# Variants of a minibinder against a Weissella ImmA/IrrE family metallo-endopeptidase

The surface covered by the binder was made up largely of loops, flanked by strand and helix residues, on an ImmA/IrrE family metallo-endopeptidase from Weissella. It presented aliphatic and aromatic side chains among many polar and charged ones. All structures and binding changes described here were predicted by a computational model, and none was observed experimentally.

Target sequence: MTDLLNYLLFIAIRNDIKVEFTDLLSPSTPDLSIPSERKIIINENSSIGVHVTFRFAHELAHILFGNDNQDYVYQFSIGTKKESERKAHKRALRIISRFVYNETPMEYRNYVDFMNAFNLPSSFENWVKDAIKAA

Starting binder (90 residues): NPSPRVQQLQRILARKMAEIAVTEAQIQAVIDADENSPNGDQEMDLASAKVDKALIFKLLTLIEKGTKAREKIDRIENGGEDDGDDKDIL

Predicted complex (target, then binder):
């Protein structure tokens, strides 16, 4: 996990994205991405059980691959109803799976192990299967 | 046993955290109102927040000031210099 975090931090630096990890926010406040400022706030107190590296990759995806709408702020959610969140989830899975399974043969790629490692909700299962196969 | 200067900084930090909590509640109220909008398309992707940028910038500023107040405390507790200038955290 430390290697993955450093990889994501490298992506942020290379793309001029400022990232702040803070413990000053309440547990109920989601992680934020602010495209107009190219800034990500990761709430270290977050009550959302998804692993911090997945939440970080998700917010990175909003800035790297999102629409150029300067009026919006994105908030991390495990929901699948909004297209922007679905896209960010899928892109985060692609980023992480490529890092995790770089040079790992297909027969050793296990979607259950992956979902457990990042504490992903069951609704992500098919997306995870697709991402680890394509990695 | 914190010094009077550290106690002053701790009070500033506590005030910033209280202001953060108020701002968080204001942002959440805007989000709740937007998600209940009769023009909202629950099946279509709208940006996850139509939060007033002023509230977001206020939150960012408060986080920065709270972080700086904590850094000043850490410097003093580690024997570092303290210029006594709190303009950047008030």

In the starting model, helix 1 of the binder placed M17 and I20 against target L24, E24 against target L25 and S26, and I31 against target Q75. Binder D45, in the loop between the helices, lay against target K82, E83 and S84. Helix 2 brought I56 to target V73, F57 to target E37, L60 to target I41, and L59 and I63 to target L25. Binder E35, K53 and R70 formed salt bridges with target K82, D71 and D23, respectively. Each variant carried one binder mutation and was compared with the running best from which it was made, initially the starting design.

(1) In terms of predicted binding, I20G was a large step backward from the running best. The isoleucine, in helix 1, had rested against target L24, and with glycine the binder could not be placed reliably on the target. Glycine removes the hydrophobic side chain and also tends to destabilize helices, so either effect may have contributed. The starting design was retained.

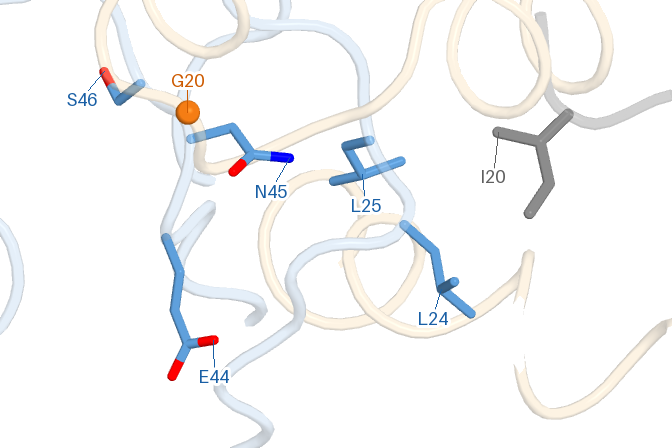
I20G laid onto the earlier design's pose near target L24, L25, E44, N45 and S46, with the old side chain in gray, the new residue in orange and target residues in blue. Throughout, dashed lines are the polar contacts of just the one model drawn; the text follows the consensus of the predictions, so the two can differ.

(2) E24D was predicted to weaken binding to the target severely and was discarded. From helix 1, the glutamate had lain against target L25 and S26 and formed hydrogen bonds with target T29 and with both the backbone and side chain of S26. Aspartate engaged only target T29. Because the charge was conserved, the loss probably reflected a side chain one methylene too short to span this loop.

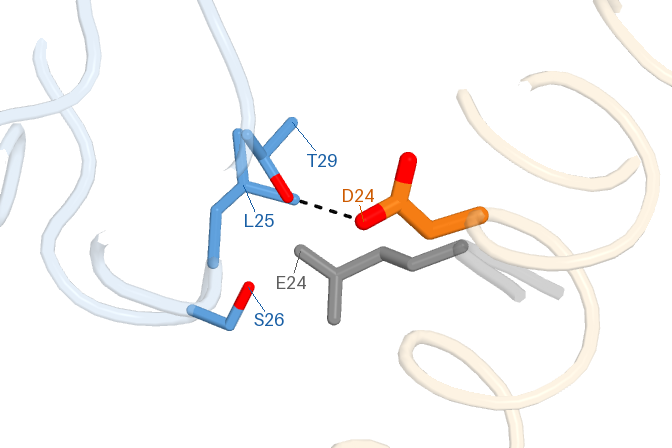
E24D with target L25, S26 and T29.

(3) The E43H mutant looked like neither an advance nor a setback in the model and was not kept. The glutamate, in the binder's connecting loop, had only grazed target K81, and histidine found no stable partner. Binder A47 and S48 gained contacts with target K82 and Y72, respectively, without evident benefit. The acidic side chain apparently contributed little in this pose.

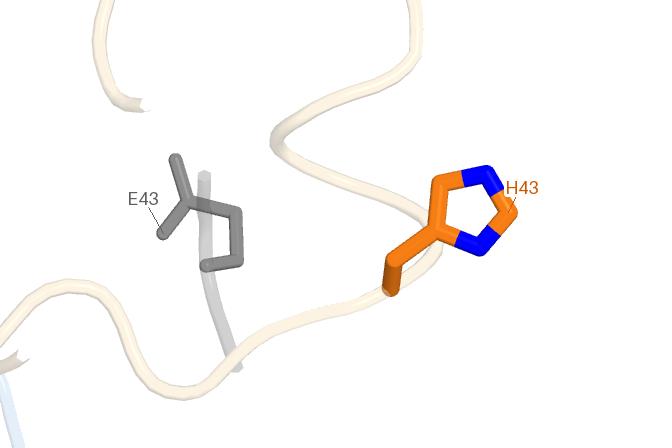
E43H with the old binder laid onto the new pose and no target residue near enough to be drawn.

(4) Per the model, G66M probably left recognition of the target intact. In helix 2, methionine turned a marginal approach to target L24 into direct packing, and the pose shifted. Binder I31 reached target P30, while binder D34 and K53 formed salt bridges with target K82 and E37, respectively. However, binder M17 left target L24, and binder E24 lost its hydrogen bond to the side chain of target S26. Gains and losses may have cancelled, and the mutation was not carried forward.

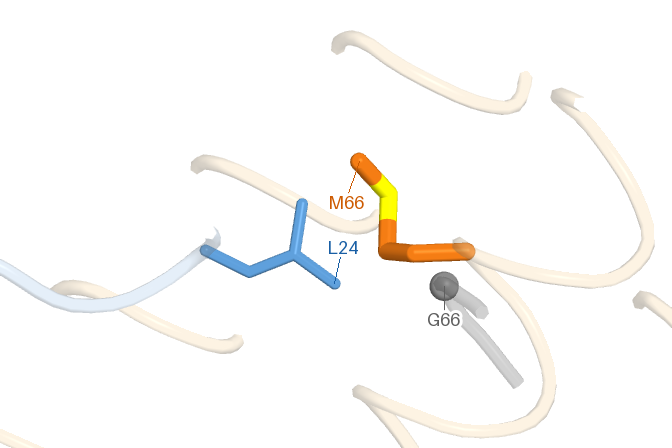
G66M with target L24.

(5) D45S appeared inconsequential for predicted binding. The loop aspartate had contacted target K82, E83 and S84 and formed hydrogen bonds with the backbone and side chain of S84, but it also held a negative charge close to that of E83. Serine made no lasting contact, and the pose shifted. Relief of repulsion may have offset the lost bonds, or these contacts may have been worth little. The running best was unchanged.

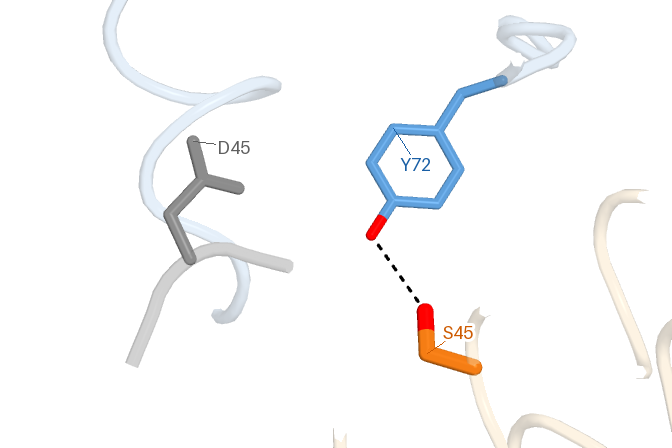
D45S with target Y72, the old binder laid onto the new pose.

(6) With D45H, the model indicated that binding to the target would probably be unaffected. Histidine likewise gave up the loop's contacts with target K82, E83 and S84, and in the shifted pose binder A49 met target D71. Since a small and a bulky replacement fared alike, the aspartate's interactions seemed dispensable. This variant was also set aside.

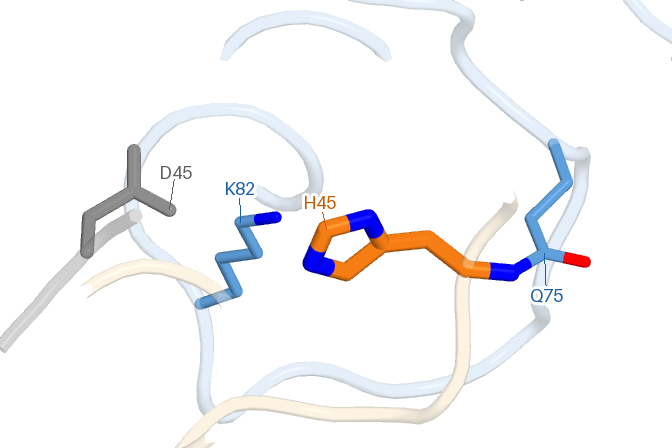
D45H with target Q75 and K82, the old binder laid onto the new pose.

(7) In terms of computed binding, L46Y was neither a gain nor a loss relative to the running best. The leucine, at the start of helix 2, had brushed target K82 and S84. Tyrosine offered a larger surface and a hydroxyl group, but neither settled against the target, and the mutation was not adopted.

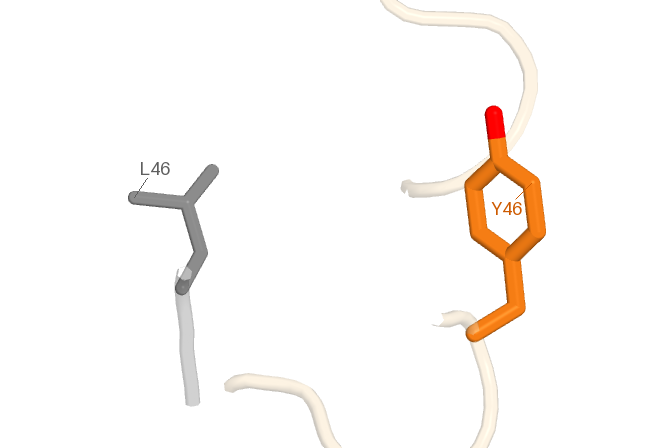
L46Y with the old binder laid onto the new pose and no target residue within drawing range.

(8) E64I strengthened modelled binding to the target, and this variant became the running best. Neither residue at this helix 2 position made a persistent target contact. The pose shifted, bringing binder I31 onto target P30, binder K53 onto target I34, and binder D34 into a salt bridge with target K82. Binder E24 lost its hydrogen bond to the side chain of target S26. Most of these changes had also accompanied G66M without benefit, so the contacts did not clearly explain the gain. Removal of a negative charge in the vicinity of target E20 was one possible cause.

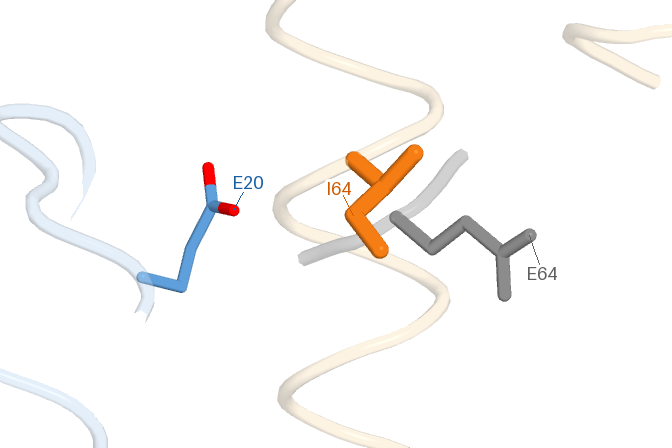
E64I with target E20.

(9) The I31A mutant, made on the E64I background, looked like a step backward in the predictions and was rejected. The helix 1 isoleucine had packed against target P30 and Q75, and alanine held neither. As the pose moved, binder K53 left target I34, binder L60 exchanged target E20 for target K39, and binder E24 regained its bond to the side chain of target S26. Nonpolar bulk at position 31 probably helped seat this end of the helix against the proline ring and the glutamine side chain.

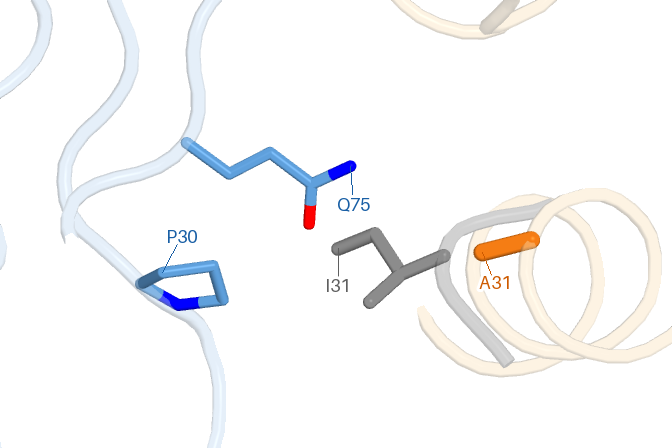
I31A with target P30 and Q75.

(10) According to the model, M17S probably preserved recognition of the target. The helix 1 methionine had leaned on target L24, and serine lost that contact at no apparent cost. Binder I20, one turn along, met the same leucine and may have covered it adequately. The mutation was not retained.

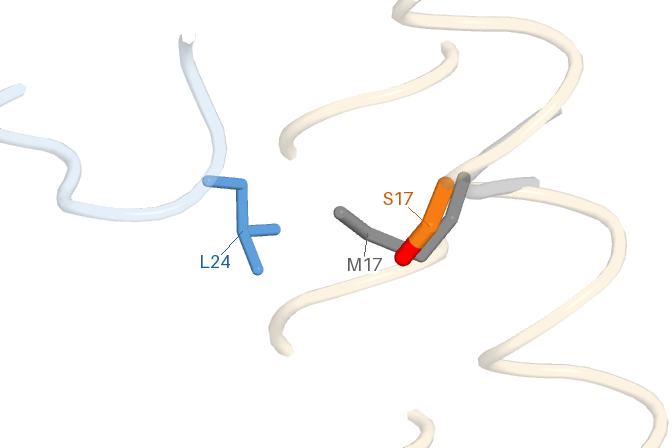
M17S with target L24.

(11) I56A appeared beneficial to predicted binding, making E64I+I56A the running best. Despite its smaller size, alanine maintained this helix 2 position's contacts with target I34 and V73. Binder M44 gained a contact with target Y72 and binder L60 with target K39, whereas binder V51 left target V73. The isoleucine may have been too bulky for the available space, with a methyl group allowing the helix to settle more comfortably.

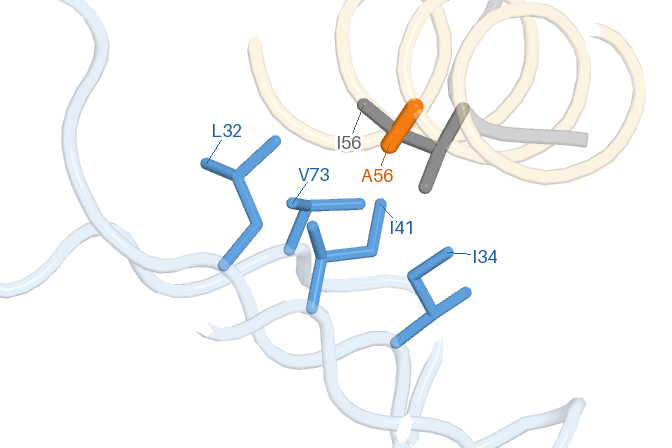
I56A with target L32, I34, I41 and V73.

(12) With F57L, binding was expected to remain about the same. The helix 2 phenylalanine had lain against target E37, and leucine kept that contact while also reaching target I34. An aromatic ring thus seemed unnecessary here, although the added contact brought no advantage. F57 stayed in the running best.

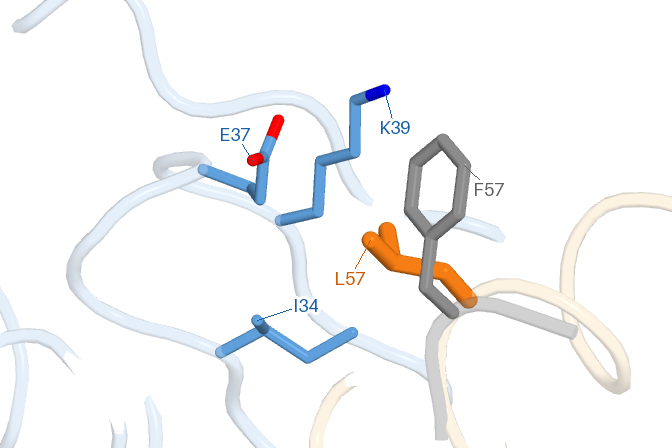
F57L with target I34, E37 and K39.

(13) For predicted binding, L46V was level with the running best and was not kept. In this background the leucine at the start of helix 2 had no stable target partner, and valine only skimmed target Y72. Binder D45 returned to target S84, bonding to its backbone but again approaching the like charge of target E83, while binder M44 lost target Y72. The loop seemed able to trade contacts at little cost.

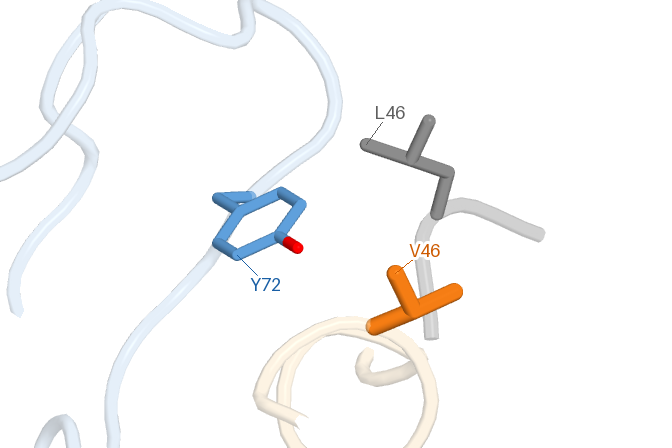
L46V with target Y72, the old binder laid onto the new pose.

(14) L46G left computed binding to the target essentially unchanged. Where leucine had made no lasting contact, glycine came only marginally within reach of target K82 and S84. Tolerance of complete side-chain removal suggested that position 46 bore little of the interface. The running best was retained.

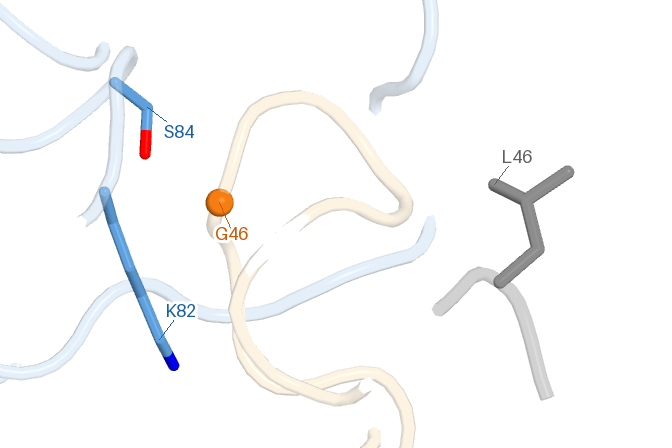
L46G with target K82 and S84, the old binder laid onto the new pose.

(15) The L60F mutant looked equivalent to the running best in the model and was not adopted. From helix 2, both leucine and phenylalanine covered the target strand residues E20, K39 and I41, and in the variant binder F57 also met target K39. This patch, which offered an isoleucine and the aliphatic portions of charged side chains, apparently accepted either hydrophobic shape.

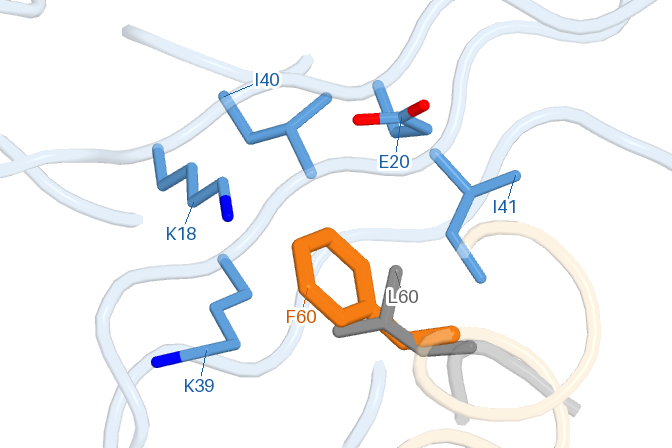
L60F with target K18, E20, K39, I40 and I41.

(16) Per the model, E24P probably impaired recognition of the target severely. The glutamate had rested on target L25, S26 and T29, with hydrogen bonds to the S26 backbone and to T29. No dependable pose was obtained with proline, which cannot supply these bonds and may also have distorted helix 1. Together with E24D, this rejected variant pointed to a need for a long polar side chain here.

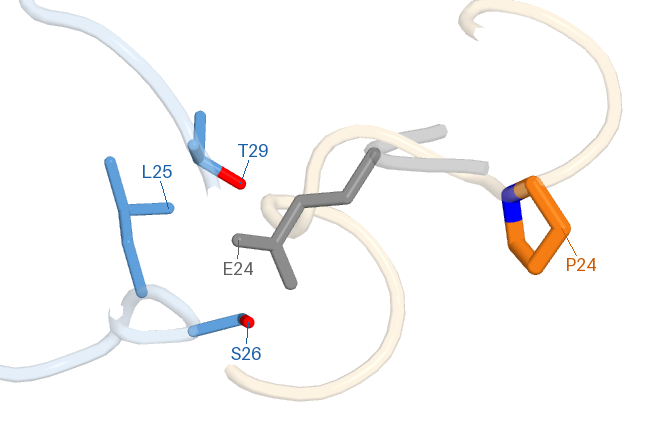
E24P laid onto the earlier design's pose, with target L25, S26 and T29.

(17) L46F appeared to make no difference to modelled binding and was not carried forward. Phenylalanine made a glancing contact with target Y74, where leucine had had no regular partner, and binder M44 lost its contact with target Y72. As with tyrosine, valine and glycine, side-chain size seemed unimportant at this end of helix 2.

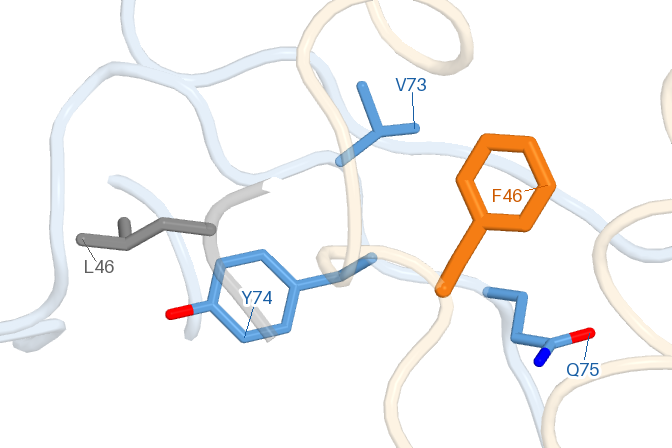
L46F with target V73, Y74 and Q75, the old binder laid onto the new pose.

(18) With D52Y, the model indicated that binding to the target would probably be improved, and the mutation was kept. The helix 2 aspartate had touched only target V73, whereas tyrosine lay against target L32, V73 and Q75 and formed a hydrogen bond with Q75. Hydrogen bonds also appeared between the backbone of binder Q42 and target K82, and between binder K53 and the backbone of target Q70. Binder L46 met target D71, and binder M44 ceased to pack against target Y72. An aromatic ring probably suited the leucine and valine better than a carboxylate, while tyrosine's polarity accommodated the glutamine.

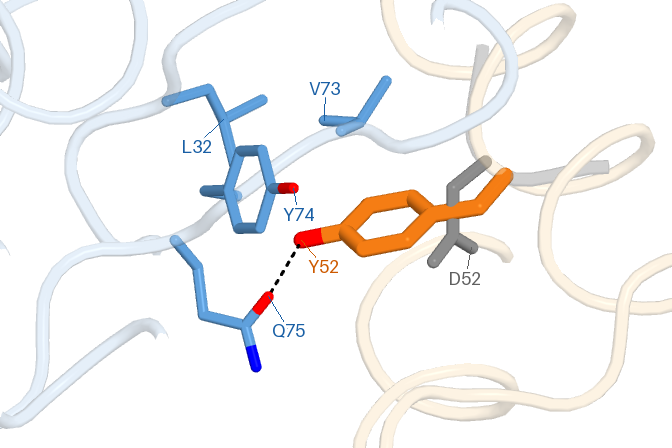
D52Y with target L32, V73, Y74 and Q75.

The best design overall was E64I+I56A+D52Y. It ranked far above the starting design in predicted binding, and its interface was modelled with confidence.

Final binder: NPSPRVQQLQRILARKMAEIAVTEAQIQAVIDADENSPNGDQEMDLASAKVYKALAFKLLTLIIKGTKAREKIDRIENGGEDDGDDKDIL

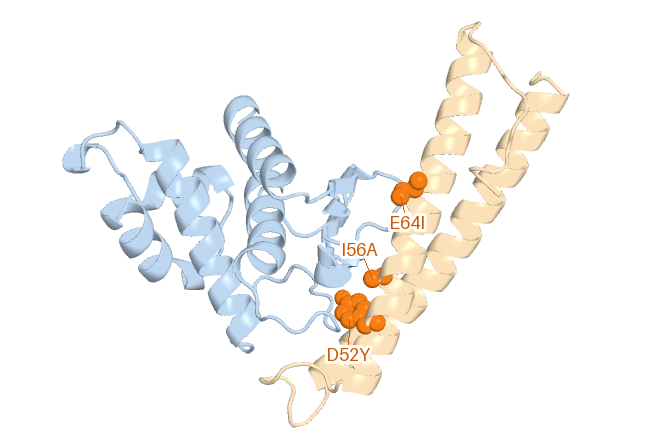
The whole final complex, with the target in pale blue, the binder in pale orange and the side chains changed by E64I+I56A+D52Y as orange spheres.

On helix 1 of the binder, the predictions favored a hydrophobic side chain at position 20 against target L24, glutamate at 24 to reach the backbone of target S26 and the side chain of target T29, and a bulky nonpolar residue at 31 against target P30 and Q75. On helix 2, they favored tyrosine at 52 against target L32, V73 and Q75, a small residue at 56 against target I34 and V73, and isoleucine over glutamate at 64, although that position made no direct contact. Leucine and phenylalanine served about equally at binder positions 57 and 60, and positions 17, 43, 45, 46 and 66 were indifferent to the replacements tried. Other modelled contacts, including binder L59 and I63 against target L25 and the salt bridges of binder D34, K53 and R70, were not tested by mutation. The changes to avoid, according to the predictions, were stripping back binder I20 or I31, shortening binder E24 or replacing it with proline.